The target is a type I restriction endonuclease from Merdimmobilis hominis.

Target sequence: MFGDFKTNPKNLPIVPISSLFEVGSSKRVFQKDWLSEGIPFYRAREIVKLAEQGYVDNELFISQAMYDEYSQKYGTPVPGDIMVTGVGTLGICYLVREGDRFYYKDGNTLCFHNRGEINSRFVLECYKMPFIREQIDAKAGGTTVGTYTIDTANKTLIFNPPRAQQDEFVAFVEQSDKSKFVVSNRNLSG

Starting minibinder: PVNLFAVLIEHYKRLGGDPAEAEEVVRQFMRDQGIDLAKLPDDPMDVLENLADFEEFVEERRRRR

Backbone model:
């Protein structure tokens, strides 16, 4: 695959996340504006569920009016962006899909906006690997609440192999996922 | 039971905050968020998220001084 990150025996480029993504957060939505219906409002816990199972039974929402104002003024996540958890279970990634329509909690969930030079799915898979997990865990210690902040995320180092190698890896992973789905459907029909 | 108000006061002190102003700082944070003092969240994940938000609030407050 890509080899040990610390020794980098294949001499792959290693770059900070900030060179590949614009890392940001949302316009703050205060708890008094949380609703029981409306536009889905994701916290880190919702992102974890989305990453695990592809859907979430959302409990928090914001008004259509607030969503329209904030999306126009500050933007919202778009397909190809990666939502990354910054509190609780750190560094869990959700790749924004076509048709996703949501807002998200400031500071506790990050949005990685792809600058166009790396495959977002490749980055998502890297965030499951020890070389990324270890960097996230090392920064979470100390006297503060363990968080994964914009500043820390920007400094996170990642392999940046040629795009073709990234795409080949992603195609392999996606093919493996497809094979698992076929096996599961056979078991369910049984 | 977890008391968010007490947790935030102790955390303010741990961050190097002046104990004399801890209650005022925490109450200001809660007013800004719209947190009802009569019904404080006690779920561990809610407490953790408010702790993280509070740290940011304290940091912002210090940068303005």
């Amino acid at each position: 695959m890509f080899g040990d990150f610390k020794t980098n025996p294949k001499n792959l480029p290693i770059v900070p996340i900030s060179s590949l993504f614009e890392v940001g957060s949302s316009k703050r939505v205060f708890q008094k504006d949380w609703l029981s219906e409306g536009i889905p409002f994701y916290r880190a816990r919702e992102i974890v569920k989305l990453a695990e199972q592809g859907y979430v039974d959302n409990e928090l929402f914001i008004s259509q009016a607030m969503y329209d104002e904030y999306s126009q003024k500050y933007g919202t996540p778009v397909p190809g962006d990666i939502m990354v958890t910054g509190v609780g279970t750190l560094g869990i990634c959700y790749l924004v899909r076509e048709g996703d329509r949501f807002y998200y909690k400031d500071g506790n969930t990050l949005c990685f906006h792809n600058r166009g030079e790396i495959n977002s799915r490749f980055v998502l898979e890297c965030y499951k690997m020890p070389f990324i997990r270890e960097q996230i865990d090392a920064k979470a210690g100390g006297t503060t609440v363990g968080t994964y902040t914009i500043d820390t995320a920007n400094k996170t180092l990642i392999f940046n192999p040629p795009r073709a190698q990234q795409d080949e890896f992603v195609a392999f992973v996606e093919q493996s996922d497809k094979s698992k789905f076929v096996v599961s459907n056979r078991n369910l029909s049984g | 039971p977890v008391n968010l108000f007490a947790v935030l006061i102790e955390h303010y002190k741990r961050l190097g905050g002046d104990p004399a102003e801890a209650e005022e700082v925490v109450r200001q944070f809660m007013r800004d968020q719209g947190i009802d003092l009569a019904k404080l969240p006690d779920d561990p994940m809610d407490v953790l998220e408010n702790l993280a938000d509070f740290e940011e609030f304290v940091e912002e407050r210090r940068r303005r001084r």

Every structure and every effect on binding described here is a computer prediction, not a measurement.

The first trial changes binder leucine 51 to phenylalanine, in helix 3, where the leucine grazes target Val145. Predicted affinity falls sharply. The binder can no longer be placed reliably, perhaps because a rigid aromatic ring does not fit beside the valine.

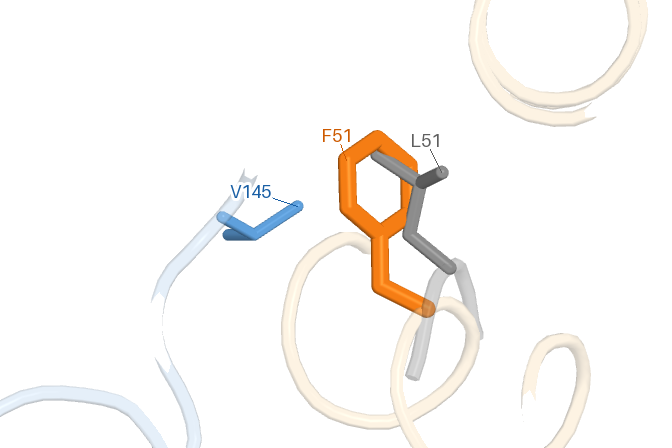
Leucine 51 to phenylalanine beside target Val145, with the old side chain gray, the new one orange and the target blue. Only one of the repeated predictions is pictured each time, with dashes for its possible hydrogen bonds; a bond that most other predictions lack is treated as absent in the text.

Next come leucine 15 to arginine in helix 1 and glutamate 55 to lysine in helix 3. Leu15 brushes target Thr144, while Glu55 lies against target Thr144 and Val145 and hydrogen-bonds to the valine's backbone. The pair is inferior by the score. No dependable complex emerges; lysine cannot accept a hydrogen bond as glutamate can, though either substitution may be responsible.

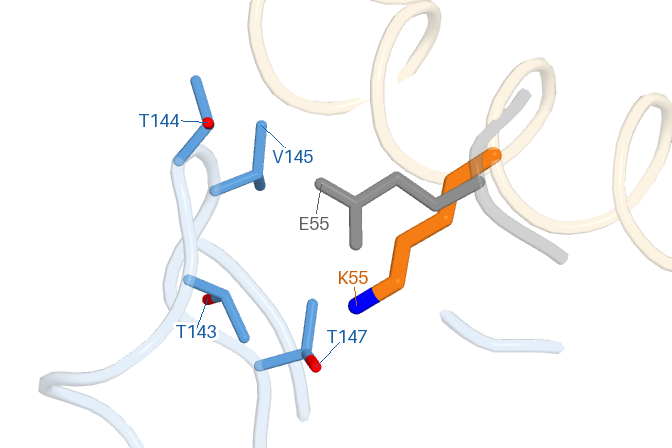
Glutamate 55 to lysine, with target Thr143, Thr144 and Val145.

The third trial pairs glutamine 33 to arginine, in helix 2, with alanine 38 to aspartate, in a loop. Gln33 makes main-chain hydrogen bonds with target Gln31 and Lys32; Ala38 has no lasting contact. The result is predicted to be very damaging. The binding mode becomes uncertain, and repulsion between the new arginine and nearby target Arg28 is one possible cause.

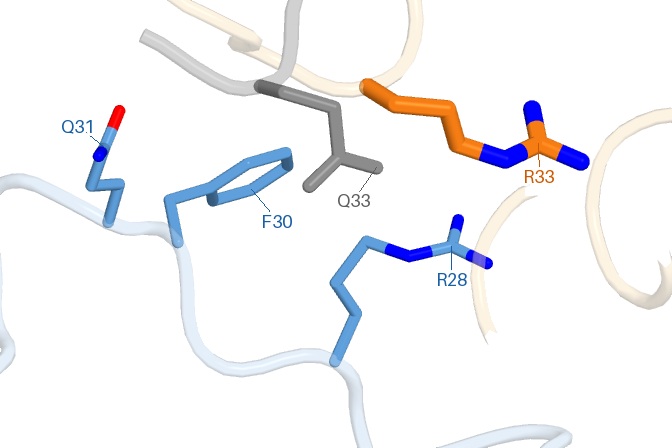
Glutamine 33 to arginine, with target Arg28, Phe30 and Gln31.

The same loop position is then changed alone, alanine 38 to asparagine. Predicted affinity rises, and this becomes the best design so far. Like the alanine, Asn38 makes no persistent contact with the target, so the contacts do not explain the gain.

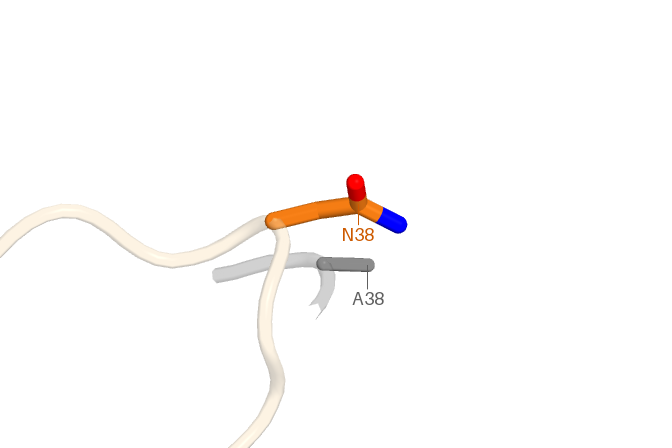
Alanine 38 to asparagine, with no target residue close enough to draw.

On that background, glutamine 33 to isoleucine joins three substitutions in helix 3: leucine 51 to methionine, alanine 52 to isoleucine and glutamate 56 to phenylalanine. Gln33 bonds to the backbone of target Gln31 and Lys32, Leu51 rests on target Val145, Ala52 skims target Val87 and Val145, and Glu56 just reaches target Arg28. The variant is predicted to bind far more weakly. It has no trustworthy placement; the larger hydrophobic groups may crowd helix 3, but their effects cannot be separated.

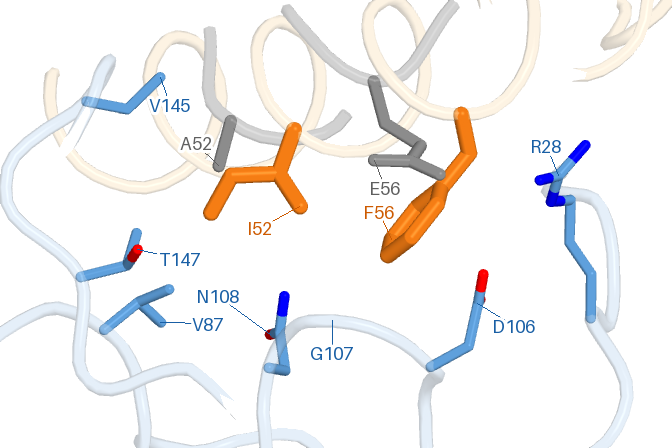
Alanine 52 to isoleucine and glutamate 56 to phenylalanine, with target Arg28, Val87, Asp106 and Val145.

The sixth trial alters neighbors in helix 2, aspartate 32 to glutamate and glutamine 33 to glutamate. Asp32 lightly touches target Phe30 and Lys32, and Gln33 holds the target backbone as before. This design is superior by the score, and both substitutions are carried forward. Glu32 remains peripheral, while Glu33 keeps the backbone bonds and forms a salt bridge with target Arg28, which binder Glu60 gives up. Pairing the arginine right beside those bonds plausibly helps, although Glu33 is not tested alone.

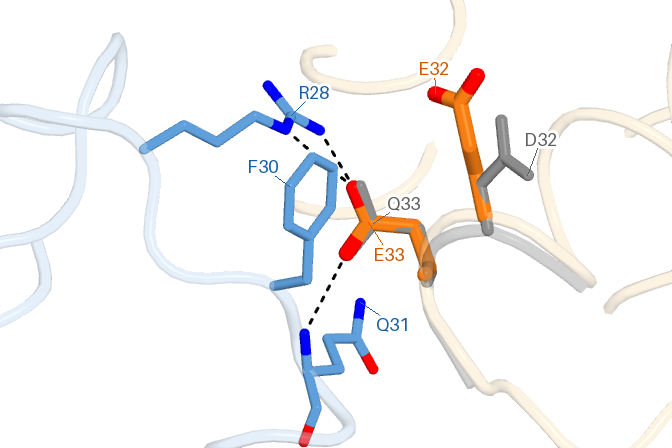
Aspartate 32 to glutamate and glutamine 33 to glutamate, with target Arg28, Phe30 and Gln31.

Histidine 11 to glutamine, in helix 1, is then combined with aspartate 46 to tyrosine, leucine 48 to histidine and alanine 52 to serine, in helix 3. Asp46 forms a salt bridge with target Arg45. His11 grazes target Val145, Ala52 sits against it, and Leu48 covers both it and target Val87. Predicted affinity falls. Gln11 hydrogen-bonds to target Thr144 and Tyr46 to target Gln31, but the salt bridge is gone, His48 and Ser52 make only glancing contact, and binder Leu51 and Glu55 lose their hold on Val145. The new bonds apparently cannot repay the lost charge pair and nonpolar packing.

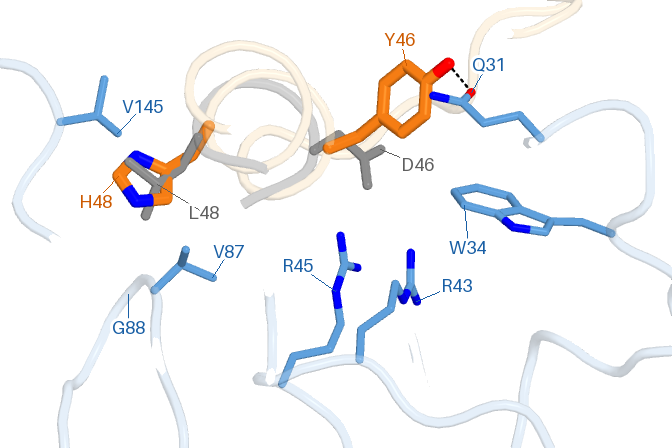
Aspartate 46 to tyrosine and leucine 48 to histidine, with target Gln31, Arg45, Val87 and Val145.

The eighth trial makes glutamate 24 to alanine, glutamate 33 to glutamine, leucine 40 to phenylalanine and leucine 48 to isoleucine. Glu24 in helix 2 and Leu40 in the loop have no regular partner; Glu33 pairs with target Arg28, and Leu48 meets the two target valines. The set is predicted to be tolerated, with no real change, and is not kept. Ile48 makes only light contact and Gln33 loses the salt bridge, but binder Glu56 and Glu60 take up Arg28, which may compensate.

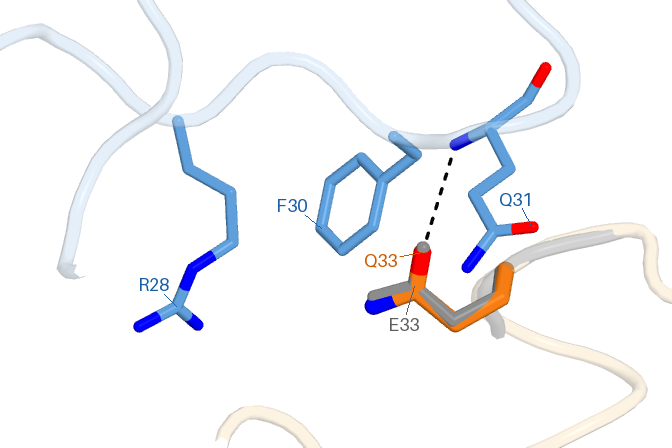
Glutamate 33 to glutamine, with target Arg28, Phe30 and Gln31.

Leucine 48 to isoleucine returns alongside proline 41 to leucine in the loop, arginine 61 to tryptophan in helix 3 and arginine 65 to glutamine at the C terminus. Of the old residues only Leu48 engages the target, at Val87 and Val145. The combination is predicted to bind more tightly and becomes the best design so far. Ile48 merely brushes target Gly88 and Val145, and the other three make no stable contact. Elsewhere, binder Met45 leaves target Arg45 and binder Asp53 gains a salt bridge with target Arg28. That bridge may help, as may removing positive charge from a binder facing a basic site, but no single substitution can be credited.

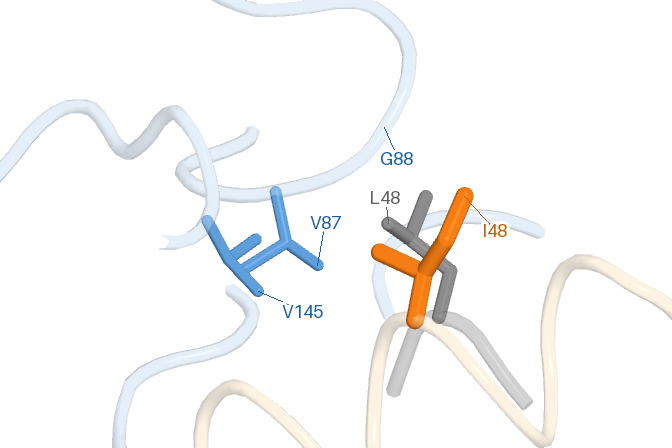
Leucine 48 to isoleucine, with target Val87, Gly88 and Val145.

Alanine 6 to leucine changes a helix 1 position off the interface. Predicted affinity holds about level, and the alanine stays. The leucine finds no target partner either, which probably explains the indifference.

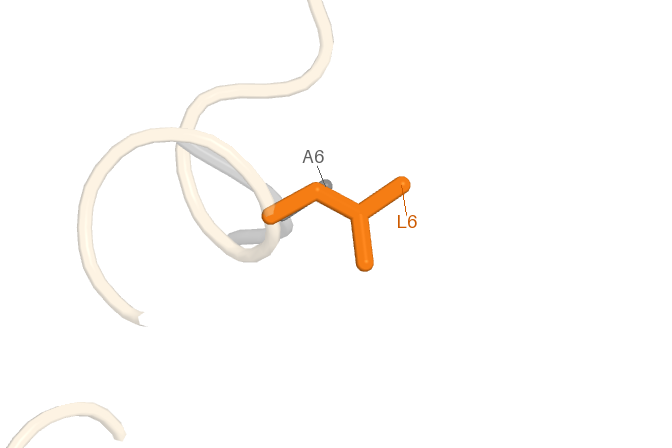
Alanine 6 to leucine, with no target residue in range.

Aspartate 18 to glutamate lengthens a loop residue that also lies clear of the target. The two designs are about equal by the score, so Asp18 remains. The charge is conserved and no contact appears.

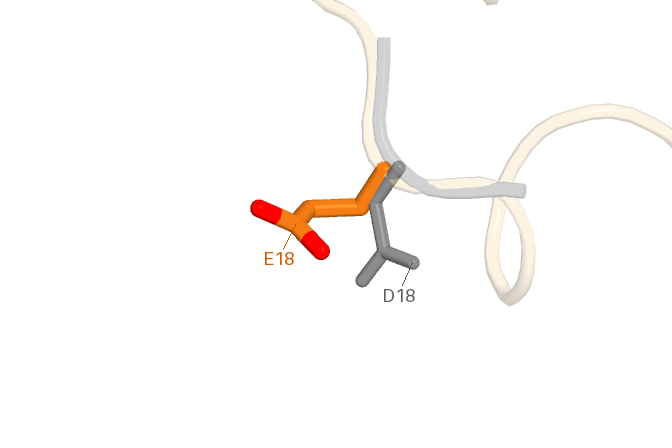
Aspartate 18 to glutamate, with no target residue near enough to show.

The twelfth trial is isoleucine 35 to glycine, in the loop after helix 2, where the isoleucine leans on target Gln31. This is predicted to be damaging. The packing disappears, as does the main-chain bond from binder Glu33 to Gln31, although binder Lys39 gains a hydrogen bond to that glutamine. The isoleucine likely steadies the adjacent backbone pairing in a way flexible glycine cannot.

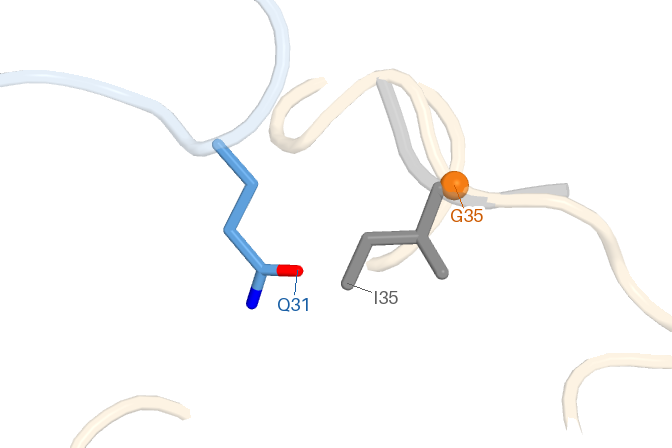
Isoleucine 35 to glycine, beside target Gln31.

Arginine 31 to alanine shortens a binder side chain in helix 2 that has no consistent target contact. Predicted affinity is essentially unchanged, and the substitution is not adopted. Binder Glu32 now settles against target Phe30, apparently to little effect, and shedding positive charge brings no evident benefit here.

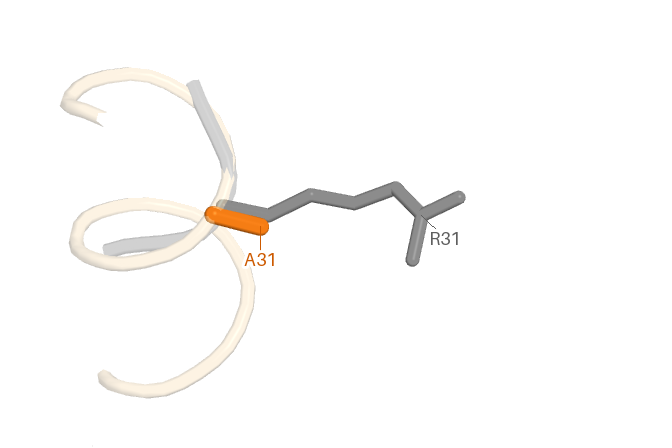
Arginine 31 to alanine, with no target residue within drawing distance.

The next trial combines leucine 15 to tyrosine, glutamate 33 to tyrosine, aspartate 46 to threonine and isoleucine 48 to leucine. Leu15 skims target Thr143 and Thr144, and Ile48 target Gly88 and Val145; Glu33 pairs with target Arg28, and Asp46 with target Arg43 and Arg45. By the score the variant is far inferior. Contacts are still plentiful: Tyr15 rests on target Thr144, Tyr33 on target Arg28 and Phe30, and Leu48 on both target valines. Yet Tyr33 and Thr46 offer the arginines hydrogen bonds in place of salt bridges, binder Asp53 loses Arg28, and binder Glu55 loses its backbone bond to Val145. Added packing seems a poor exchange for complementary charge.

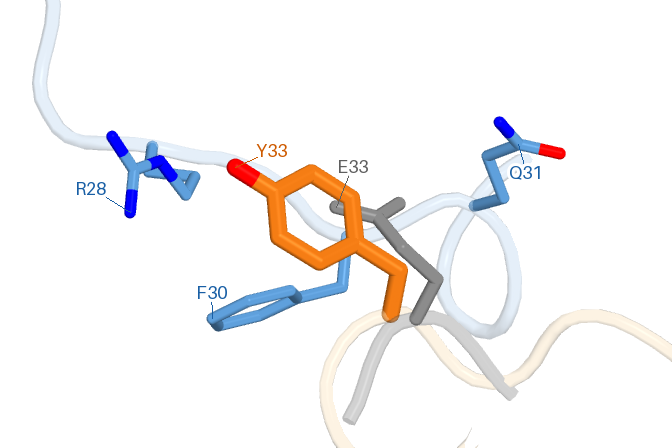
Glutamate 33 to tyrosine, with target Arg28, Phe30 and Gln31.

Leucine 15 to methionine is then tried with alanine 52 to valine, aspartate 53 to phenylalanine and glutamate 56 to arginine. Leu15 lies lightly by the target threonines, Ala52 contacts target Val145, Asp53 bridges target Arg28 and Lys105, and Glu56 sits near the like-charged target Asp106. Predicted affinity falls steeply. No convincing complex is modelled. Arginine might relieve the repulsion from Asp106, but losing the aspartate between two basic residues could well outweigh that.

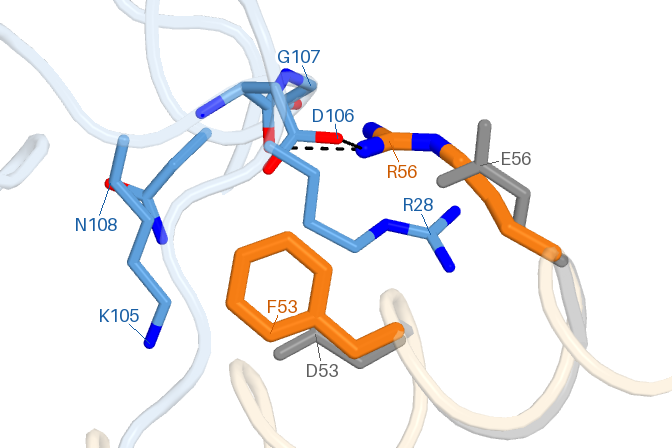
Aspartate 53 to phenylalanine and glutamate 56 to arginine, with target Arg28, Lys105 and Asp106.

Another trial brings together isoleucine 35 to valine, isoleucine 48 to leucine, leucine 51 to proline and glutamate 56 to asparagine. Ile35 lies on target Gln31, Ile48 grazes target Val145, Leu51 presses against that valine, and Glu56 neighbors target Asp106. The design is predicted to bind much more weakly. Its position on the target is unresolved. Proline is the natural suspect, since it tends to break a helix, but it is not isolated here.

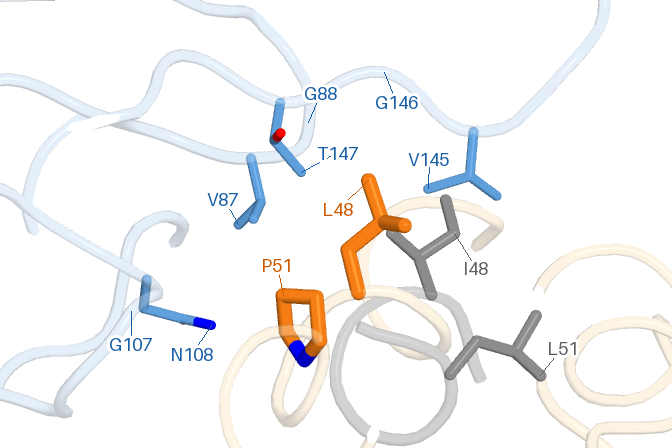
Isoleucine 48 to leucine and leucine 51 to proline, with target Val87, Gly88 and Val145.

The seventeenth trial makes glutamate 33 to lysine, isoleucine 48 to valine, glutamate 49 to glutamine and aspartate 53 to asparagine. Ile48 has only its light contacts, while the three acids between them pair with target Arg28, Arg45 and Lys105, and Glu49 also lies against target Asn108. These substitutions are predicted to be severely damaging. There is no reliable structure to inspect, but neutralizing two acids and reversing a third probably removes much of the attraction to this basic surface.

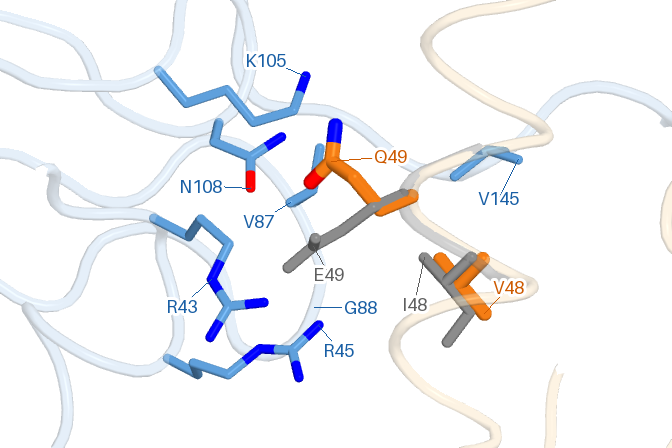
Glutamate 49 to glutamine and isoleucine 48 to valine, laid onto the earlier design's pose, with target Arg45, Val87, Asn108 and Val145.

The best design overall comes from the ninth trial. It differs from the start by Glu32, Glu33, Asn38, Leu41, Ile48, Trp61 and Gln65, is far superior to it by the score, and has a confidently predicted interface.

Final sequence: PVNLFAVLIEHYKRLGGDPAEAEEVVRQFMREEGIDLNKLLDDPMDVIENLADFEEFVEEWRRRQ

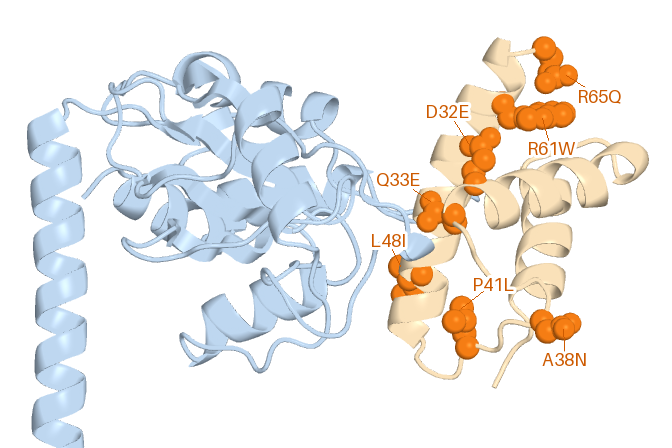
The whole final complex, with the target pale blue, the binder pale orange and the side chains that differ from the start as orange spheres.

The predictions favor a binder that presents acids to the target's basic residues: Glu33 to Arg28, Asp53 to Arg28 and Lys105, Asp46 to Arg43 and Arg45, and Asp43 and Glu49 to Arg45. Glutamine can serve at binder position 33 when other acids reach Arg28. The backbone at that position should stay paired with target Gln31 and Lys32, with a substantial side chain such as binder Ile35 resting on Gln31 and binder Asn50 hydrogen-bonding to it. Around target Val145, the favored arrangement is nonpolar Leu51, small Ala52 and leucine or isoleucine at 48, with Glu55 bonding to the target backbone.

The predictions argue most directly against phenylalanine at binder position 51 and glycine at 35, each tested alone. Evidence from combined substitutions also discourages positive charge at 33 or 55, loss of the acids at 46, 49 and 53, polar residues at 48 and 52, extra bulk at 52, and proline within helix 3.